Biochemist: The target is a YlxR domain-containing protein from Actinomycetota: MRTCIGCRERSAPAGLLRVVLRDGDVVPDPDAALPGRGAWLHPACLETAERRKAFTRALRTTQAPSTSALRAYTARMSISVAMDAQGPTATPRPRSGQTG

The starting design is a 67-residue minibinder: MSKKKLSKKEIDEIINRAVMSAISAFLEQNGLKEYDPYNKAIRKFDKAMDEMIERLEEILEKLAEEQ

Structure prediction before any mutation:
Amino acid sequence: MRTCIGCRERSAPAGLLRVVLRDGDVVPDPDAALPGRGAWLHPACLETAERRKAFTRALRTTQAPSTSALRAYTARMSISVAMDAQGPTATPRPRSGQTG
Amino acid sequence: MSKKKLSKKEIDEIINRAVMSAISAFLEQNGLKEYDPYNKAIRKFDKAMDEMIERLEEILEKLAEEQ
């Protein structure tokens, strides 16, 4: 369980996006693989986190961090869902995972 | 001060600077090394921070509108 820095509710990690600070920018870390201090938020809580200055509070920045890259990333997530919705409703997929 | 109109970006920078100053002072006064949102003392401080941010936004947004 981790706490979303926007709404401050505990949530399973699967529903949260990790972000890290990089040269004053808050960047998404969807694989949770980037080094450094990170924070977690629901993508839908981005605006709440910005209003509460949650990135400043959680990432301990010395300057106001830019959230432009994170905002673009979350907007792309919404666009991808919408484009999937315009596709067929029935043909899921294909991707082979390795499961054995 | 100057005759400059406050932009949304300037309002955000003022608030972020205030937030960082408050965190630094709080950690120093309480002998804490890092901002841990699960610490009991920090939870109370978090509520005060939310109120401060909300009040600052209201004040600064009014000033920006009255330009």

How does it sit on the target?

Structural biologist: All the structures and outcomes here come from prediction, so real binding may differ. The binder presents two helices and their connecting loop to a positively charged surface. On its first helix, D12 pairs with target K53, N16 hydrogen-bonds to target T56, and I15, V19, M20 and I23 lie along the target's stretch from K53 to T61. Its loop reaches target T3, R37, R57 and R60. On its second helix, D46 and D50 meet target R8 and R57.

Biochemist: Are N16T and E34A together likely to hurt the interaction?

Structural biologist: Yes, they likely hurt it. Binder N16 bonded to target T56, and loop residue E34 formed a salt bridge with target R37. Threonine has less reach and alanine has no charge, so either could matter. The mutant cannot be placed reliably, and we keep the starting design as the reference.

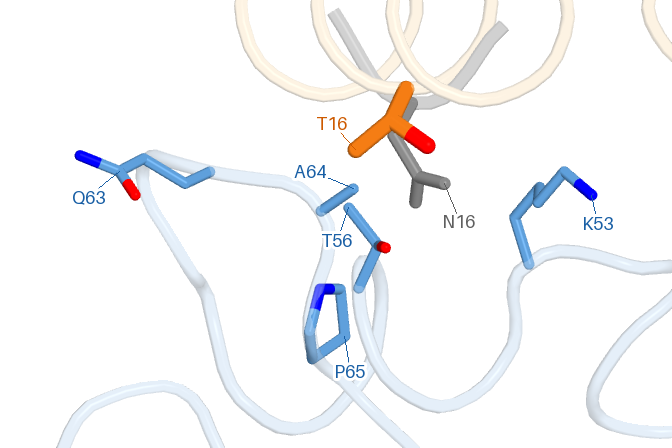
N16T laid onto the earlier pose near target T56, Q63 and A64, with the old side chain gray, the new one orange and target residues blue. In every panel, a dashed line is a polar contact in that particular model; the text counts only contacts that most of the models share.

Biochemist: Is it true that M52E with E57Y would leave binding unaffected?

Structural biologist: Yes, essentially unaffected in the prediction. Both lie on the binder's second helix, where position 52 makes no lasting contact either way. Binder E57 only grazed target R51, whereas tyrosine rests against target R51 and K53 and hydrogen-bonds to the latter. Salt bridges also appear from binder D46 to target R8, and from binder E54 and E61 to target R51. The extra contacts bring no clear gain, so the reference stays.

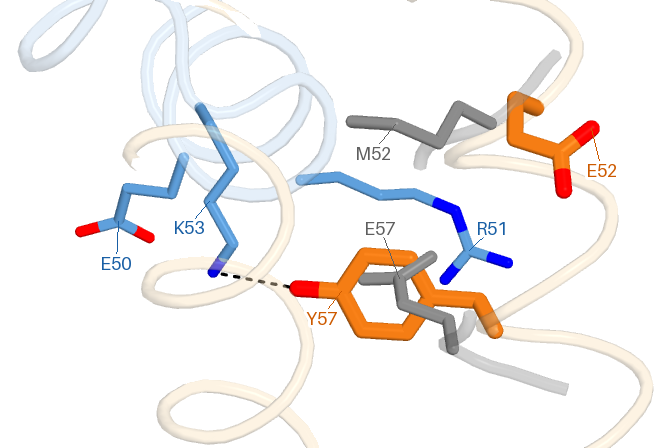
E57Y and M52E, with target E50, R51 and K53.

Biochemist: Predict the consequence of Y35K with E57Q for target engagement.

Structural biologist: Probably much weaker engagement, so neither is kept. In the binder's loop, Y35 lay against target R57 and R60, while binder E57 hardly met the target. No dependable pose emerges for the mutant. Swapping a ring for a positive charge beside arginines is a plausible cause, though the substitutions aren't separated here.

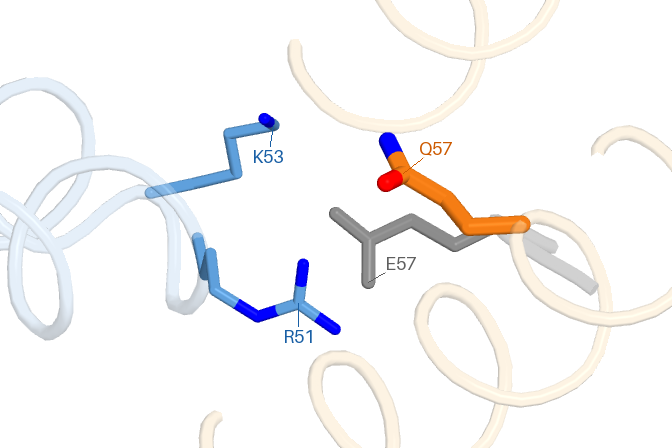
E57Q laid onto the earlier pose, with target R51 and K53.

Biochemist: Tell me whether E13Q with I53V affects binding.

Structural biologist: It seems to: predicted binding weakens, and we drop both. Binder E13, on the first helix, only brushed target A64. Binder I53, on the second, nestled among target R52, K53 and R57. Valine is a carbon smaller and may fill that space less well, but the mutant's placement is uncertain and either change could be responsible.

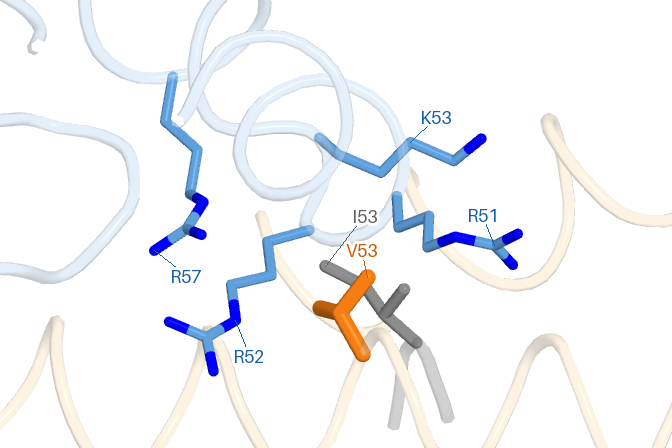
I53V, with target R51, R52, K53 and R57.

Biochemist: Does E57R cost us anything in binding?

Structural biologist: No, it is predicted to gain binding, and it becomes the reference. Where glutamate barely reached target R51, the binder's new arginine lies along that residue and hydrogen-bonds to its backbone. That reach apparently outweighs having like charges close together. Binder D12, E13 and N16 also gain hydrogen bonds involving the backbone, with target K53, A64 and T61 respectively.

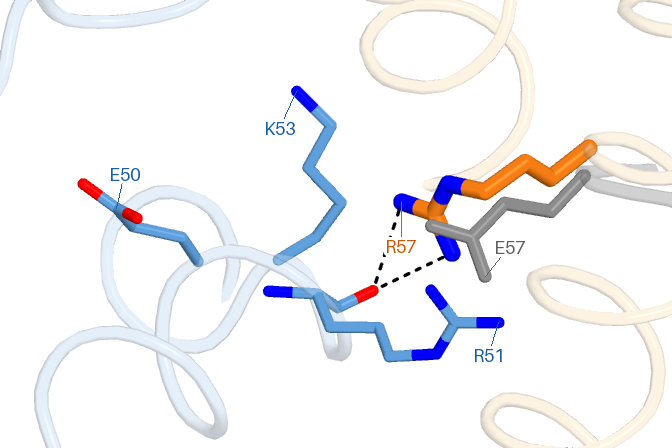
E57R, with target E50, R51 and K53.

Biochemist: Does the M20Y mutant represent an improvement?

Structural biologist: Yes, a predicted improvement, and we carry it forward. On the binder's first helix, methionine touched target T56, R60 and T61. Tyrosine covers target R60, T61 and T62, and its broad ring with a polar tip may suit this polar loop better. Binder V19, L27 and Y35 also pick up packing against target T56, R60 and A58 respectively.

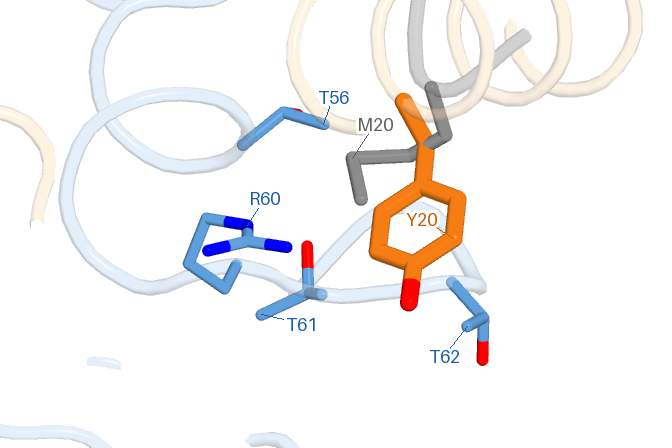
M20Y, with target T56, R60, T61 and T62.

Biochemist: Are E13Y and D50F together likely to hurt the interaction?

Structural biologist: Yes, they likely hurt it badly, and the reference stands. Binder E13 bonded to the backbone of target A64, and binder D50 formed salt bridges with target R8, R52 and R57. The mutant has no trustworthy pose. Phenylalanine cannot balance that arginine cluster, which makes it my main suspect, but E13Y may contribute.

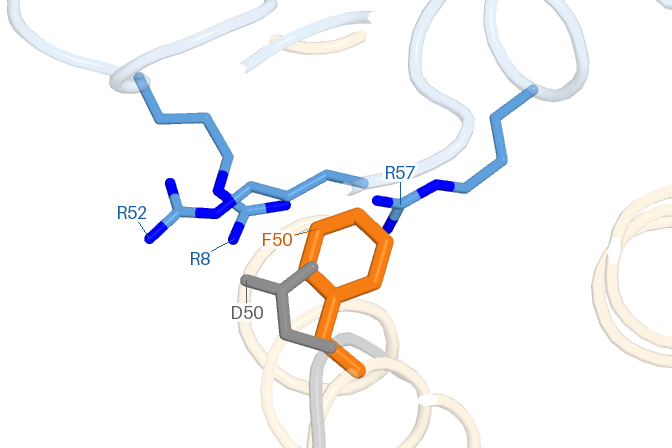
D50F laid onto the earlier pose, with target R8, R52 and R57.

Biochemist: Would E34K leave binding unaffected?

Structural biologist: No, binding is expected to drop sharply, so we keep glutamate. Binder E34 paired with target R37, and lysine would put a positive charge in its place. Repulsion may contribute, although the mutant's position is too uncertain to show it.

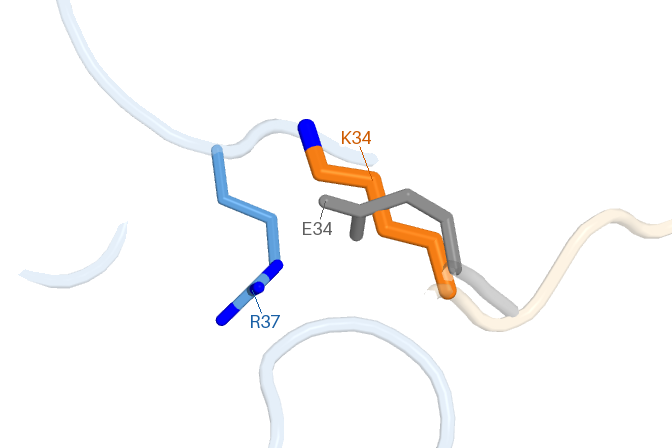
E34K laid onto the earlier pose, with target R37.

Biochemist: Predict the consequence of Y35F for engagement.

Structural biologist: Probably weaker engagement, so tyrosine stays. Binder Y35 rested on target R57 and A58, whereas phenylalanine only skims that arginine. Binder V19 and M49 lose their packing on it too, and binder D50 loses its packing on target R52. Only a hydroxyl is removed, so that group seems to matter, though it has no evident hydrogen bond to the target.

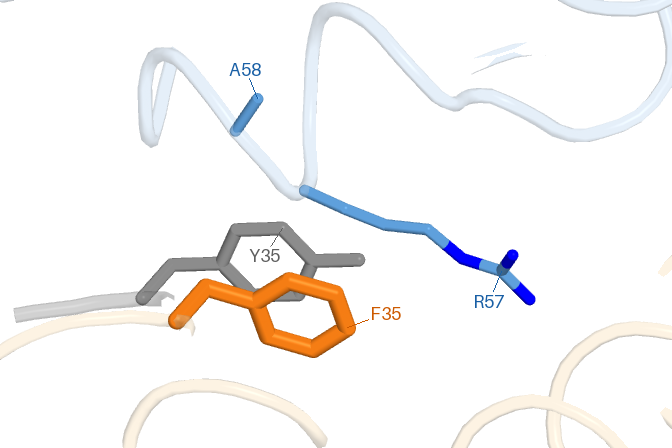
Y35F, with target R57 and A58.

Biochemist: Tell me whether A22R with Y38E affects binding.

Structural biologist: It seems to: predicted binding improves, and both enter the reference. Position 22, on the binder's first helix, has no stable contact before or after. In the loop, binder Y38 had lost its initial hold on target T3, and glutamate now hydrogen-bonds to and packs against that strand residue. An acid also suits this basic surface. That points toward Y38E, without ruling out A22R.

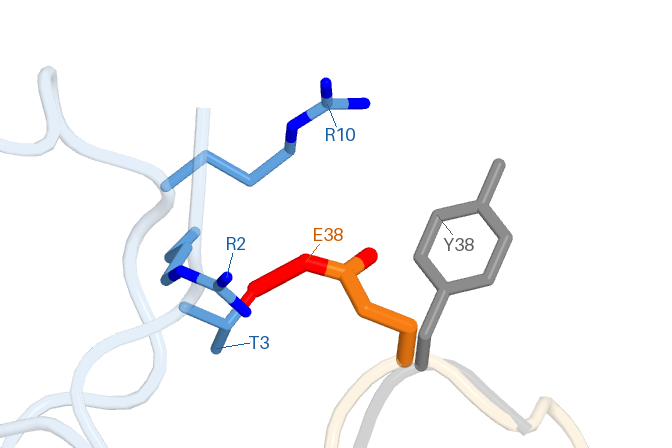
Y38E, with target R2, T3 and R10.

Biochemist: Does E38Q cost us anything?

Structural biologist: No cost; predicted binding holds. Glutamine keeps the hydrogen bond and packing with target T3 and also touches target R10, while binder E34 regains its salt bridge to target R37. Hydrogen bonding may therefore count for more than charge at binder position 38. With no clear gain, we retain glutamate.

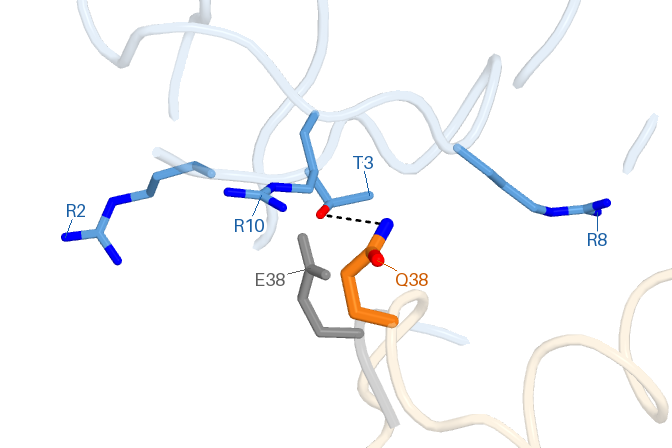
E38Q, with target R2, T3, R8 and R10.

Biochemist: Does Y35F represent an improvement on the current reference?

Structural biologist: No, it is a large predicted regression and is set aside. This time the binder's phenylalanine sits against target R57 and A58 just as tyrosine does, so the contacts don't explain it. Tyrosine is preferred in both backgrounds, but why remains unclear.

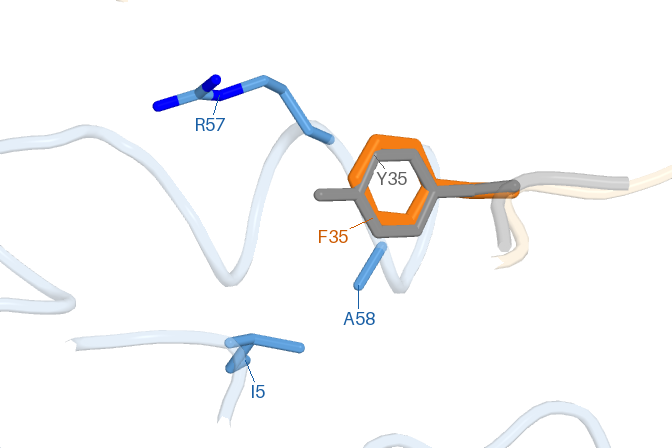
Y35F, with target I5, R57 and A58.

Biochemist: Are K3F and E10V together likely to hurt the interaction?

Structural biologist: No, they should actually help, according to the prediction, and this mutant becomes the reference. Binder position 3 is in the N-terminal tail and position 10 is on the first helix. Neither makes sustained contact with the target, before or after. The interface offers no explanation, and I can't credit either substitution alone.

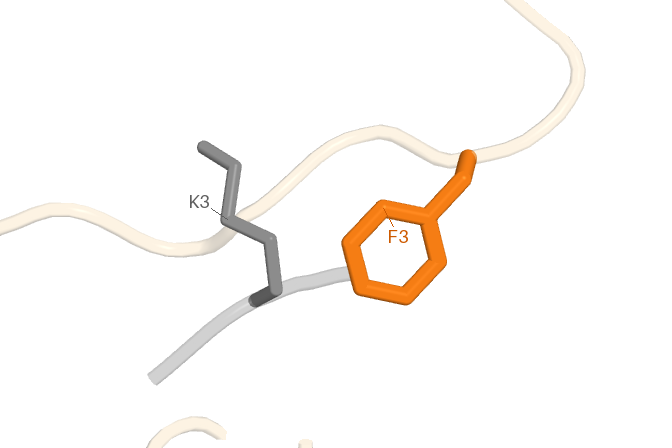
K3F, with the old binder laid onto the new pose and no target residue close enough to draw.

Biochemist: Is it true that E34D with K47E would leave binding unaffected?

Structural biologist: No, modelled binding falls steeply, and neither is adopted. Binder E34 now only grazed target R37, and aspartate actually forms a salt bridge there. On the binder's second helix, K47 brushed target R8, while glutamate makes no steady contact. Binder N16 gains packing on target K53 but loses its bond to the backbone of target T61, and binder E13 and E38 stop packing on target A64 and T3. Those losses may outweigh the salt bridge, whichever substitution causes them.

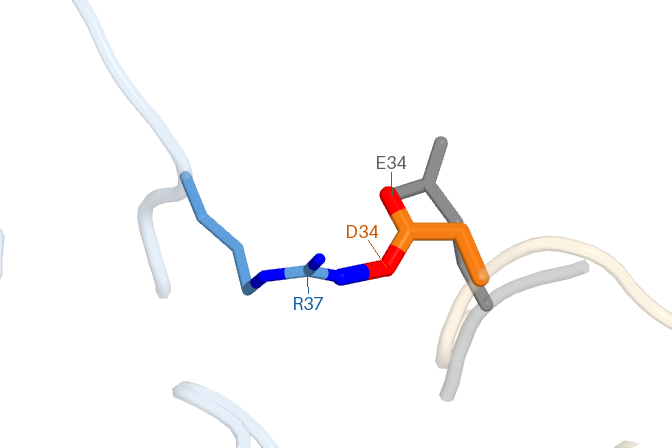
E34D, with target R37.

Biochemist: Predict the consequence of N16Y for engagement.

Structural biologist: Probably far weaker engagement, so asparagine remains. Binder N16 hydrogen-bonds to target T56 and to the backbone of target T61, T62 and Q63. The mutant finds no convincing pose. A compact amide can both donate and accept hydrogen bonds there, a fit that bulky tyrosine, like the shorter threonine earlier, probably can't reproduce.

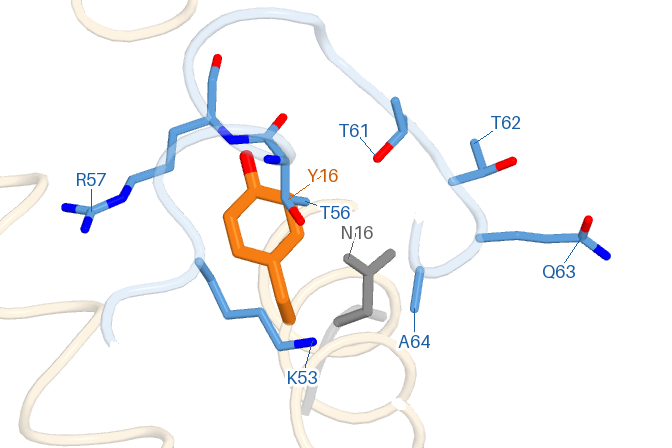
N16Y laid onto the earlier pose, with target T56, T61, T62, Q63 and A64.

Biochemist: Tell me whether E51R with E65A affects binding.

Structural biologist: It doesn't appear to in the prediction, so the reference is unchanged. Both positions are on the binder's second helix, and neither engages the target steadily in either form. Binder R43 loses a hydrogen bond to the backbone of target R8, with no evident penalty.

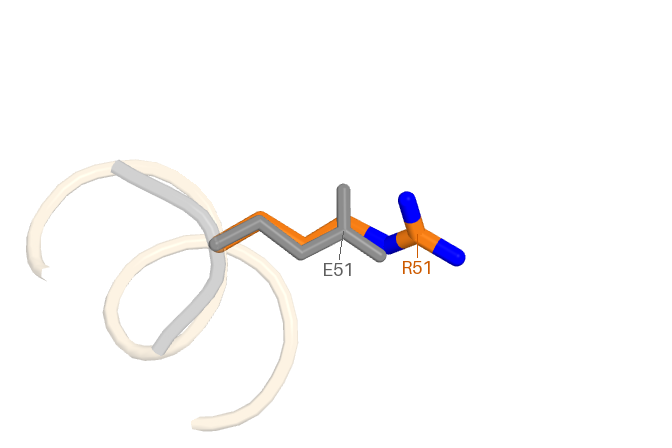
E51R, with no target residue close enough to draw.

Biochemist: Which design comes out best overall?

Structural biologist: The one carrying K3F, E10V, M20Y, A22R, Y38E and E57R: MSFKKLSKKVIDEIINRAVYSRISAFLEQNGLKEYDPENKAIRKFDKAMDEMIERLREILEKLAEEQ

It is predicted to bind far better than the starting design, with a confidently modelled interface.

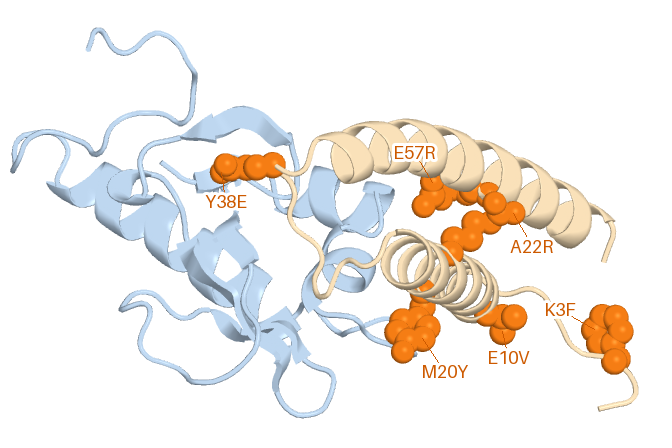
The whole final complex, with the target pale blue, the binder pale orange and side chains that differ from the start as orange spheres.

Biochemist: So what does this target want from a binder?

Structural biologist: The predictions favor acids facing its basic residues: binder D12 at target K53, binder D46 and D50 at the cluster of target R8, R52 and R57, and binder E54 at target R51. Hydrophobic binder residues I15, V19, I23, L27 and I53 cover the stalks of the target's arginines and lysine. Most of these positions weren't varied, so their roles rest on the modelled contacts.

Single substitutions give firmer support for the binder's asparagine at 16 and tyrosine at 20 against the target loop around T61, tyrosine at 35 beside target R57 and A58, and arginine at 57 reaching the backbone of target R51. Binder position 38 takes either glutamate or glutamine to bond with target T3.

The predictions argue against a bulky ring at binder position 16, lysine at 34 and phenylalanine at 35. Less certainly, since they came paired with other changes, they discourage removing the binder's acid at 50 or shrinking its isoleucine at 53. An added salt bridge is not enough in itself, especially when packing and backbone hydrogen bonds are lost elsewhere.